Target, a single-stranded DNA-binding protein from Bacteria: MAAPVAQDIDSAVTLAALLAPGDDRGRWSERRAATVVGYVRDVKAGGVETANCFAKTPDHRDTHIELVTDPQDGGQLPLIVEVTPWWRRHAAGRGSHWSTDSLRSLLLGRSVRVTGWLLFDTEHERQAENTAPGRAGNWRATAWELHPVTGVEVPAHSP
Binder, an 86-residue minibinder, as it stood at the outset: MSEEFKEQLAFEFAIAVAVANGASSDFIEKLLAAENAEEIYEIFPDIKKEFEKFLEKFIKKYGNDKFEHKQYVKFRKELREYLKSR

Predicted starting complex, target first:
Amino acid sequence: MAAPVAQDIDSAVTLAALLAPGDDRGRWSERRAATVVGYVRDVKAGGVETANCFAKTPDHRDTHIELVTDPQDGGQLPLIVEVTPWWRRHAAGRGSHWSTDSLRSLLLGRSVRVTGWLLFDTEHERQAENTAPGRAGNWRATAWELHPVTGVEVPAHSP
Amino acid sequence: MSEEFKEQLAFEFAIAVAVANGASSDFIEKLLAAENAEEIYEIFPDIKKEFEKFLEKFIKKYGNDKFEHKQYVKFRKELREYLKSR
Repeated sequence: MAAPVAQDIDSAVTLAALLAPGDDRGRWSERRAATVVGYVRDVKAGGVETANCFAKTPDHRDTHIELVTDPQDGGQLPLIVEVTPWWRRHAAGRGSHWSTDSLRSLLLGRSVRVTGWLLFDTEHERQAENTAPGRAGNWRATAWELHPVTGVEVPAHSP
Repeated sequence: MSEEFKEQLAFEFAIAVAVANGASSDFIEKLLAAENAEEIYEIFPDIKKEFEKFLEKFIKKYGNDKFEHKQYVKFRKELREYLKSR
């Protein structure tokens, strides 16, 4: 599966748009990709919160990256974006270090630009505020994700 | 379905099955380092037949849509169901 080209990018899909409240089950299209800019709240190995990941080693699992618009709001629920093992391997072949530990070291607390394919995570609708409003234990704003992440850029300067 | 996309699916299938089988970290790291499907099959010979059978059933169920991201989303869903029933 190739990285998205410019034609695949839905420019209406910003981080703020993805985090916007309300039932978003049909709001976007899994046939499109997006590029979003946000602050990295956390970077961790997947599988603690998914039923299909039992690997012991973090690099054998997806990497979950939490993106927020307000780094000062510790209560803001994030967008989840995911780096897969295949894209980690692909990045390594191009000299980029996309291990969970490397991504955490590079990205944590920074403003980043992330590109990836849109995916609606039906397994976590009940843990997303937009599809389960007010539910105790919600840990994400939306069940929409960038999954897989195909590009990560740390801007040198803000426009 | 492109040959590169088939290799991606083989890679992800092999990793998922190896994890489900409780394979060692060393074995999984070898799979992760593989550059193509042939290397996957050298490391994990039994997976080739299992993957080909899975993929054949997948294409029969969903067809061969040219939009590979949509196929990938369906593949991950079917793989999760497959691993639960295994």

Proteins of the target's family coat exposed single-stranded DNA. Everything below is computation: both the structures and the verdicts on binding came from predicted models and the scores of their interfaces, not from measurements.

The starting binder lay across a mixed surface. In its first helix, Phe5 and Gln8 met target Met1, while Gln8 and Phe11 lay against target Trp86. Farther along that helix, Val19 touched target Phe54 and Ala55. The second helix leaned on target His60 through Ile28, Glu29 and Leu32. The last helix and the loop before it covered target Arg31, Trp117, Leu118 and Leu119, with binder Arg80 paired to target Glu123 at the far end. The site therefore offered greasy and aromatic patches, with several arginines among them.

## Round 1: F11Q

The mutation F11Q ranked worse than the starting design, which remained the parent. Binder Phe11, in the first helix, had packed against target Pro85 and Trp86. The model could not place the variant reliably, so its new contacts are unknown. A likely reason is that glutamine's polar amide is a poor substitute for a greasy ring beside proline and tryptophan.

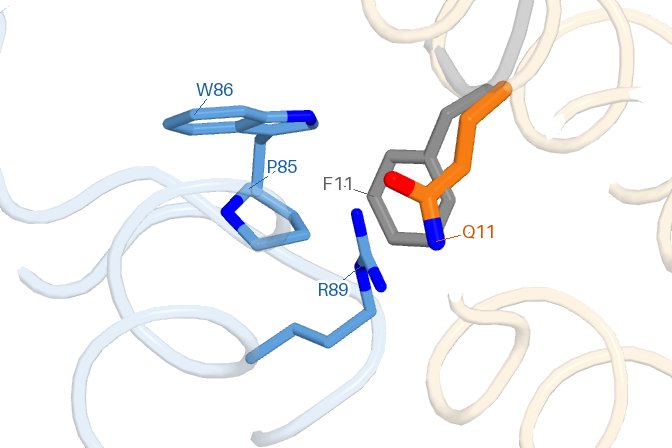
F11Q laid onto the earlier design's pose, with the old side chain in gray, the new one in orange and target Pro85, Trp86 and Arg89 in blue. The close-ups each come from a single predicted structure, whose polar contacts are dashed; the discussion ignores those that don't recur across predictions.

## Round 2: F11Y

At the same position, F11Y was predicted to weaken binding, and the parent was kept. Tyrosine retains the aromatic ring that had rested on target Pro85 and Trp86, but adds a hydroxyl. That polar group may have been unwelcome in a greasy contact, though without a dependable pose this stays a guess.

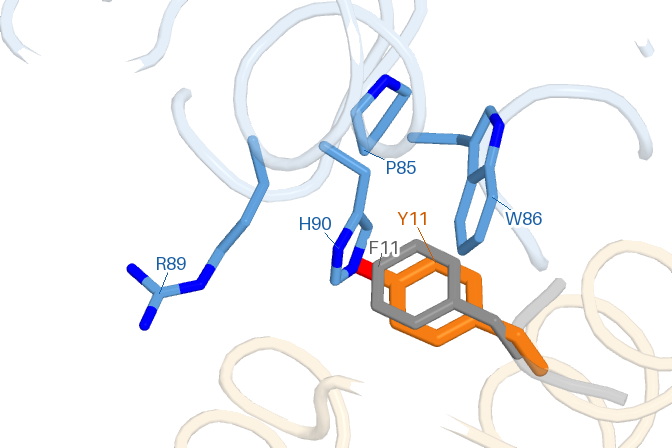
F11Y beside target Pro85, Trp86, Arg89 and His90.

## Round 3: Q8I + Y41I + F67S

Together, Q8I + Y41I + F67S scored below the parent, which did not change. In the parent, binder Gln8 used its side chain to hydrogen-bond the backbone of target Met1 and also packed on target Trp86. Binder Phe67, in the loop before the last helix, covered target Arg31 and Trp117, whereas Tyr41 had no lasting contact. Isoleucine cannot make Gln8's hydrogen bond, which may have contributed, but the three changes were not separated and the variant's pose was uncertain.

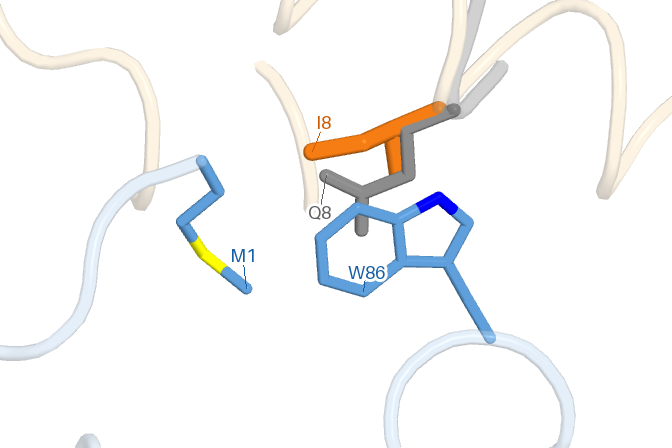
Q8I beside target Met1 and Trp86.

## Round 4: E12D + E35N + R76Q

The combination E12D + E35N + R76Q was predicted to be harmful, so the starting design was still the parent. All three binder residues sat at the edge of the interface: Glu12 near target Thr84 and Trp86, Glu35 near target Arg89, and Arg76 near target Asp62 and His147. E35N and R76Q each removed a charge that faced an opposite one, a plausible cost. No single mutation can be blamed, and the new contacts could not be modelled with confidence.

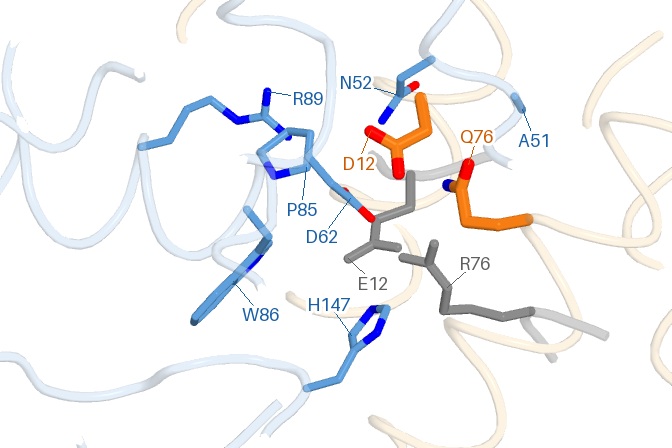
R76Q and E12D, with target Ala51, Asn52, Asp62, Pro85, Trp86, Arg89 and His147.

## Round 5: V19M + F67N + K70S

V19M + F67N + K70S ranked far better than the parent and replaced it. Binder Met19 kept Val19's packing on target Phe54 and Ala55. Asn67 gave up Phe67's contact with target Trp117, but its side chain gained a hydrogen bond to the backbone of target Arg31. Ser70 took the place of a lysine that had sat close to the same arginine. Relief of that like-charge repulsion may have helped, although the gain belongs to the trio and cannot be divided.

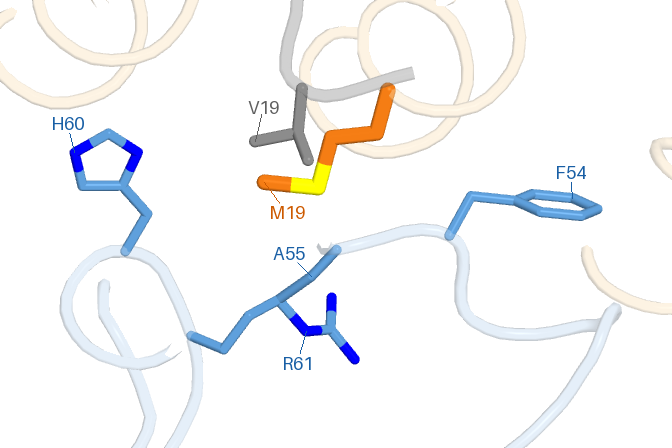
V19M beside target Phe54, Ala55, His60 and Arg61.

## Round 6: Y72I

Y72I was predicted to weaken binding greatly, and the round 5 design stayed the parent. Binder Tyr72, in the last helix, had packed on target Met1. Isoleucine is also greasy, but it has neither the aromatic ring nor the hydroxyl, and losing one or both may explain the fall. The variant had no reliable pose to test that idea.

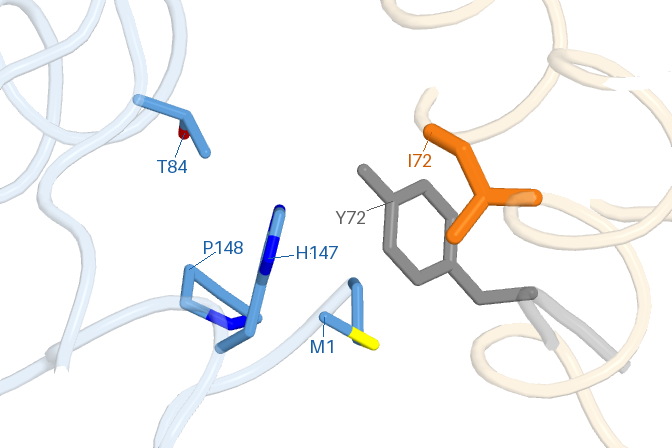
Y72I beside target Met1, Thr84, His147 and Pro148.

## Round 7: M19F + A34Y + E35Y

As a set, M19F + A34Y + E35Y looked harmless, scoring level with the parent, but it was not carried forward. Binder Phe19 shifted its packing to target Cys53 and Phe54, a greasy contact much like methionine's. At position 34, the binder's backbone hydrogen bond to target Arg89 disappeared, and Tyr35 only grazed that arginine, as Glu35 had. Binder Ile28 also lost its contact with target His60. These changes may have offset one another, but the model does not show how.

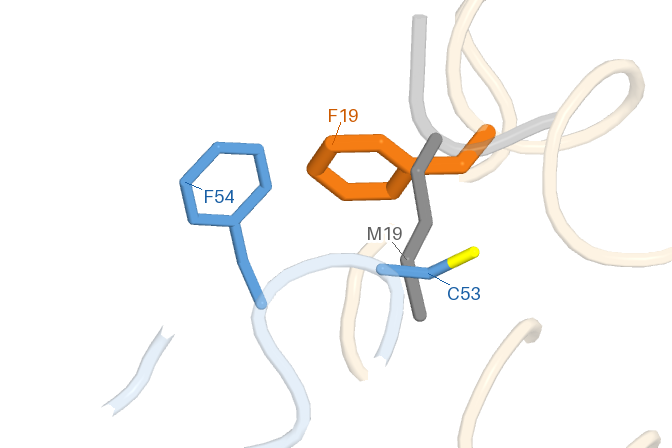
M19F beside target Cys53 and Phe54, with the old binder laid onto the new pose.

## Round 8: E12L

The single mutation E12L ranked better than the parent and was carried forward. Binder Glu12 had only brushed target Trp86, and Leu12 made no lasting contact of its own. Elsewhere, binder Glu68 now packed on target Met1. The direct contacts do not account for the gain; perhaps a greasy side chain simply suited this stretch better than a charged one.

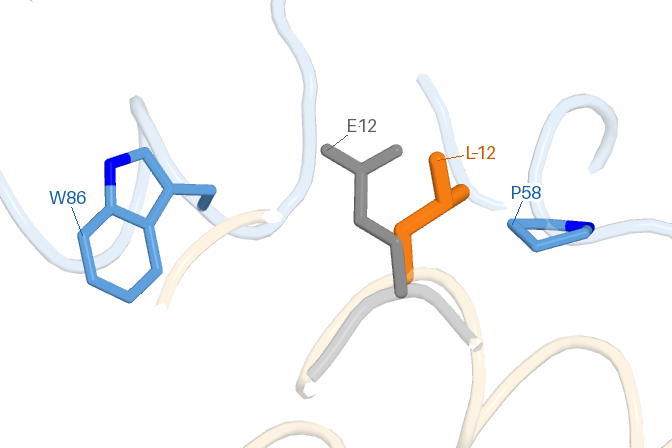
E12L beside target Pro58 and Trp86.

## Round 9: L12M + H69Q + S70L

L12M + H69Q + S70L scored far below the parent, which was retained. Binder His69 had been central to the last helix's contacts, packing on target Met1, Trp117, Leu118 and Leu119 while its side chain hydrogen-bonded the backbones of target Glu30, Leu118 and His147. Ser70 sat at the margin of target Glu30 and Arg31, and Leu12 had no steady partner. Glutamine is polar but lacks histidine's aromatic ring, which may have mattered here. The mutations were not tested apart, and the variant's pose was unclear.

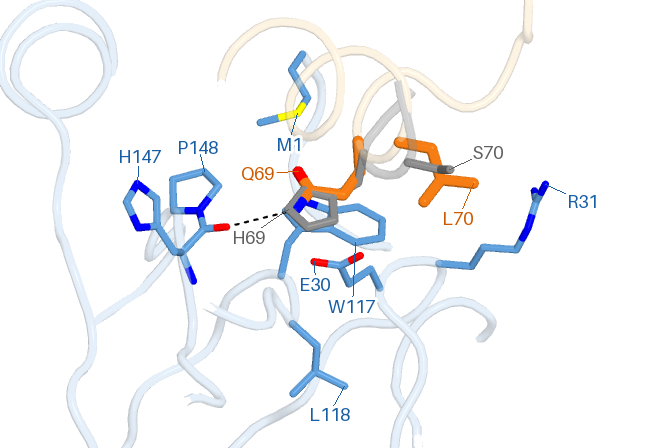
H69Q and S70L, with target Met1, Glu30, Arg31, Trp117, Leu118, His147 and Pro148.

## Round 10: N67S

N67S, made alone, was predicted to be very harmful, leaving the parent as it was. Binder Ser67 still packed on target Arg31, but the side-chain hydrogen bond to that residue's backbone was gone. Ser70 moved into contact with Arg31, and binder Lys74 came near it, setting two positive charges close together. The lost hydrogen bond is the likeliest cause: serine is polar too, but smaller than asparagine.

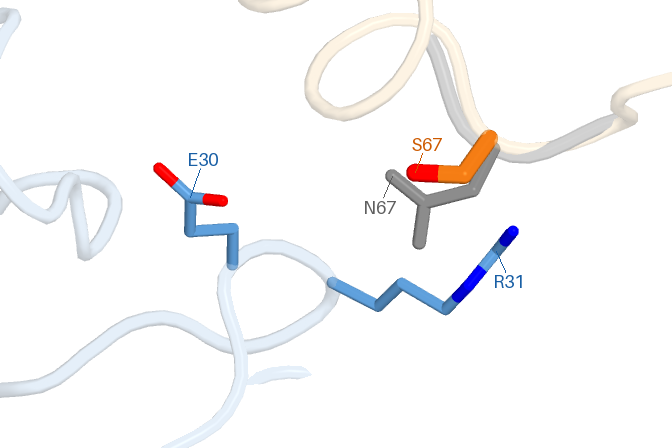
N67S beside target Glu30 and Arg31.

## Round 11: D65H

D65H ranked far worse, and the parent held its place. Binder Asp65, in the loop before the last helix, had formed a salt bridge with target Arg31. Histidine has no negative charge to offer an arginine, so the loss of that pairing probably explains the drop, even though the variant could not be placed with confidence.

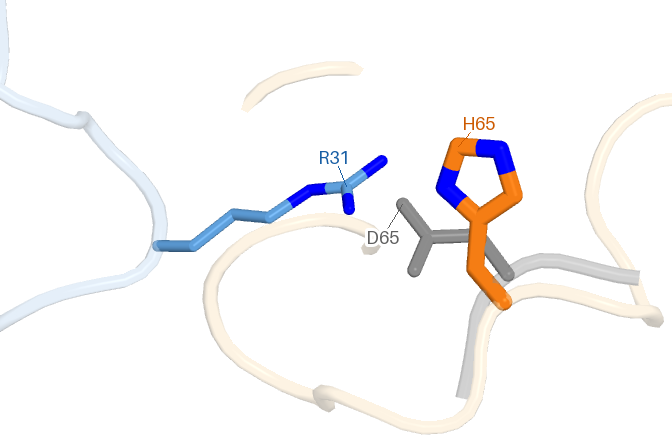
D65H beside target Arg31.

## Round 12: F11M + E68R + Y72F

With F11M + E68R + Y72F, binding was predicted to be much weaker, and the parent was unchanged. Binder Phe11 had packed on target Pro85 and Trp86, and Glu68 on target Met1. Tyr72 had packed on target Met1 and His147 and hydrogen-bonded to that histidine. Phenylalanine has no hydroxyl with which to keep the hydrogen bond, a possible part of the loss. The shares of the three mutations remain unknown, as does the variant's true pose.

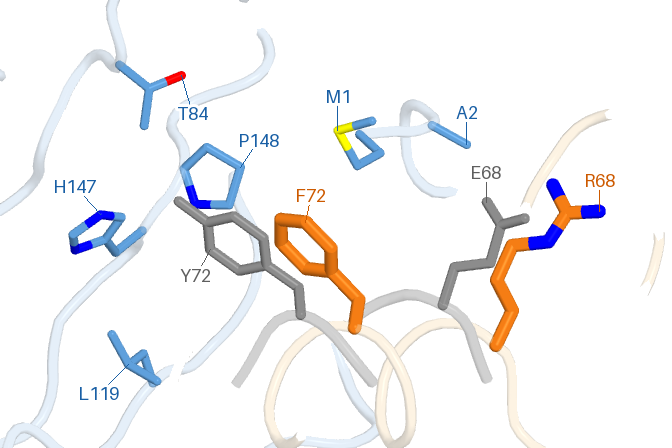
Y72F and E68R, with target Met1, Ala2, Thr84, Leu119, His147 and Pro148.

## Round 13: L12D

L12D scored far below the parent, so Leu12 was kept. Neither leucine nor aspartate held a steady contact with the target at this position. The visible losses were elsewhere: binder Glu68 left target Met1, and His69 and Val73 both left target Leu119. Why they did so is not clear from the model, but the result fits the earlier hint that an acidic side chain is poorly suited to position 12.

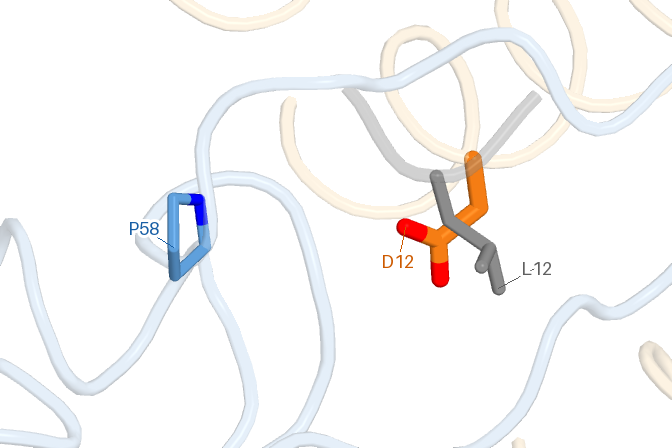
L12D beside target Pro58.

## Round 14: A34Y + E35Y + R76Q

A34Y + E35Y + R76Q was predicted to be strongly harmful, and the parent stood. Binder Glu35 had formed a salt bridge with target Arg89; Tyr35 kept only a backbone hydrogen bond to it. Tyr34 still skimmed that arginine, while Gln76 lost Arg76's light touch on target Leu119 and His147. Binder Glu29 gained a hydrogen bond to target Thr57. Loss of the negative charge opposite Arg89 may have hurt. The two tyrosines had been tolerated alongside M19F in round 7, which casts some suspicion on R76Q, but the parent had changed since then.

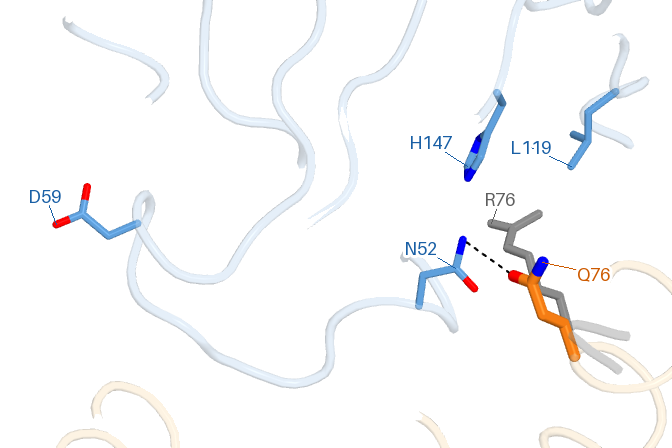
R76Q beside target Asn52, Asp59, Leu119 and His147.

## Round 15: L32D

L32D ranked better than the parent and became the new one. Binder Leu32, in the second helix, had only skirted target Pro85 and Arg89. Asp32 formed salt bridges with target Arg61 and Arg88, and this pairing of opposite charges is the probable source of the gain. In the first helix, Glu4 and Glu7 also picked up contacts with target Trp86, and Ile15 with target Arg61.

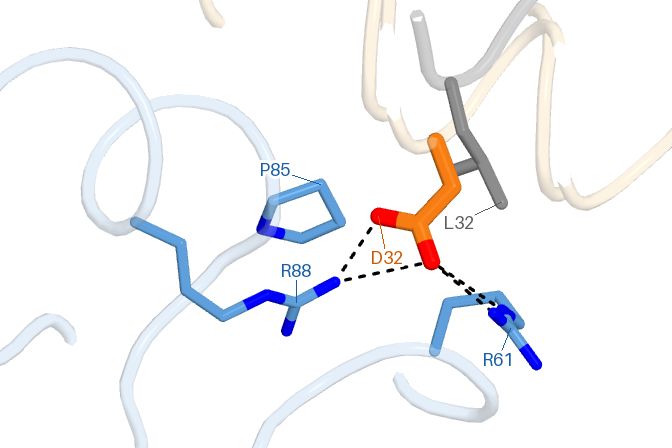
L32D beside target Arg61, Pro85 and Arg88.

## The best design

The round 15 design was the best overall, ranking far better than the starting binder. It carried V19M + F67N + K70S, E12L and L32D.

Best binder: MSEEFKEQLAFLFAIAVAMANGASSDFIEKLDAAENAEEIYEIFPDIKKEFEKFLEKFIKKYGNDKNEHSQYVKFRKELREYLKSR

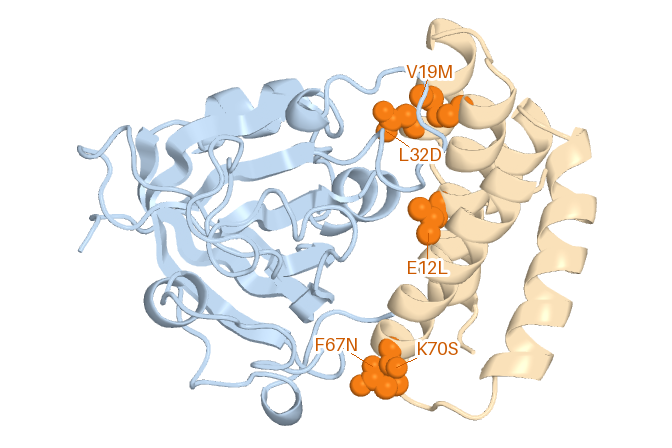
The whole final complex, with the target in pale blue, the binder in pale orange and the side chains that differ from the start shown as orange spheres.

## What this target wants from a binder

The predictions favor a greasy aromatic at binder position 11, against target Trp86; phenylalanine outranked both glutamine and tyrosine there. They favor tyrosine at 72, which reaches target Met1 and His147. Isoleucine failed there on its own, while phenylalanine failed only in company. Histidine at 69 appears to be a hub for target Met1 and the Trp117 to Leu119 strand, though its replacement was never tested alone.

Around target Arg31, the predictions favor aspartate at 65 and asparagine at 67, each supported by a single mutation. Serine at 70 looks preferable to lysine, but that evidence comes from a combined change. Aspartate at 32 suits target Arg61 and Arg88, and glutamate at 35 may do the same for Arg89. Arginine at 76, modelled in a salt bridge with target Asp59 in the best design, seems worth keeping, since both sets that removed it ranked worse.

Position 12 favors leucine over acidic residues, and in the best design it packs on target Pro58. Position 19 appears to accept methionine and perhaps phenylalanine. The things to avoid are positive charge beside target Arg31, polar replacements against Trp86, and the loss of acidic partners facing the target's arginines.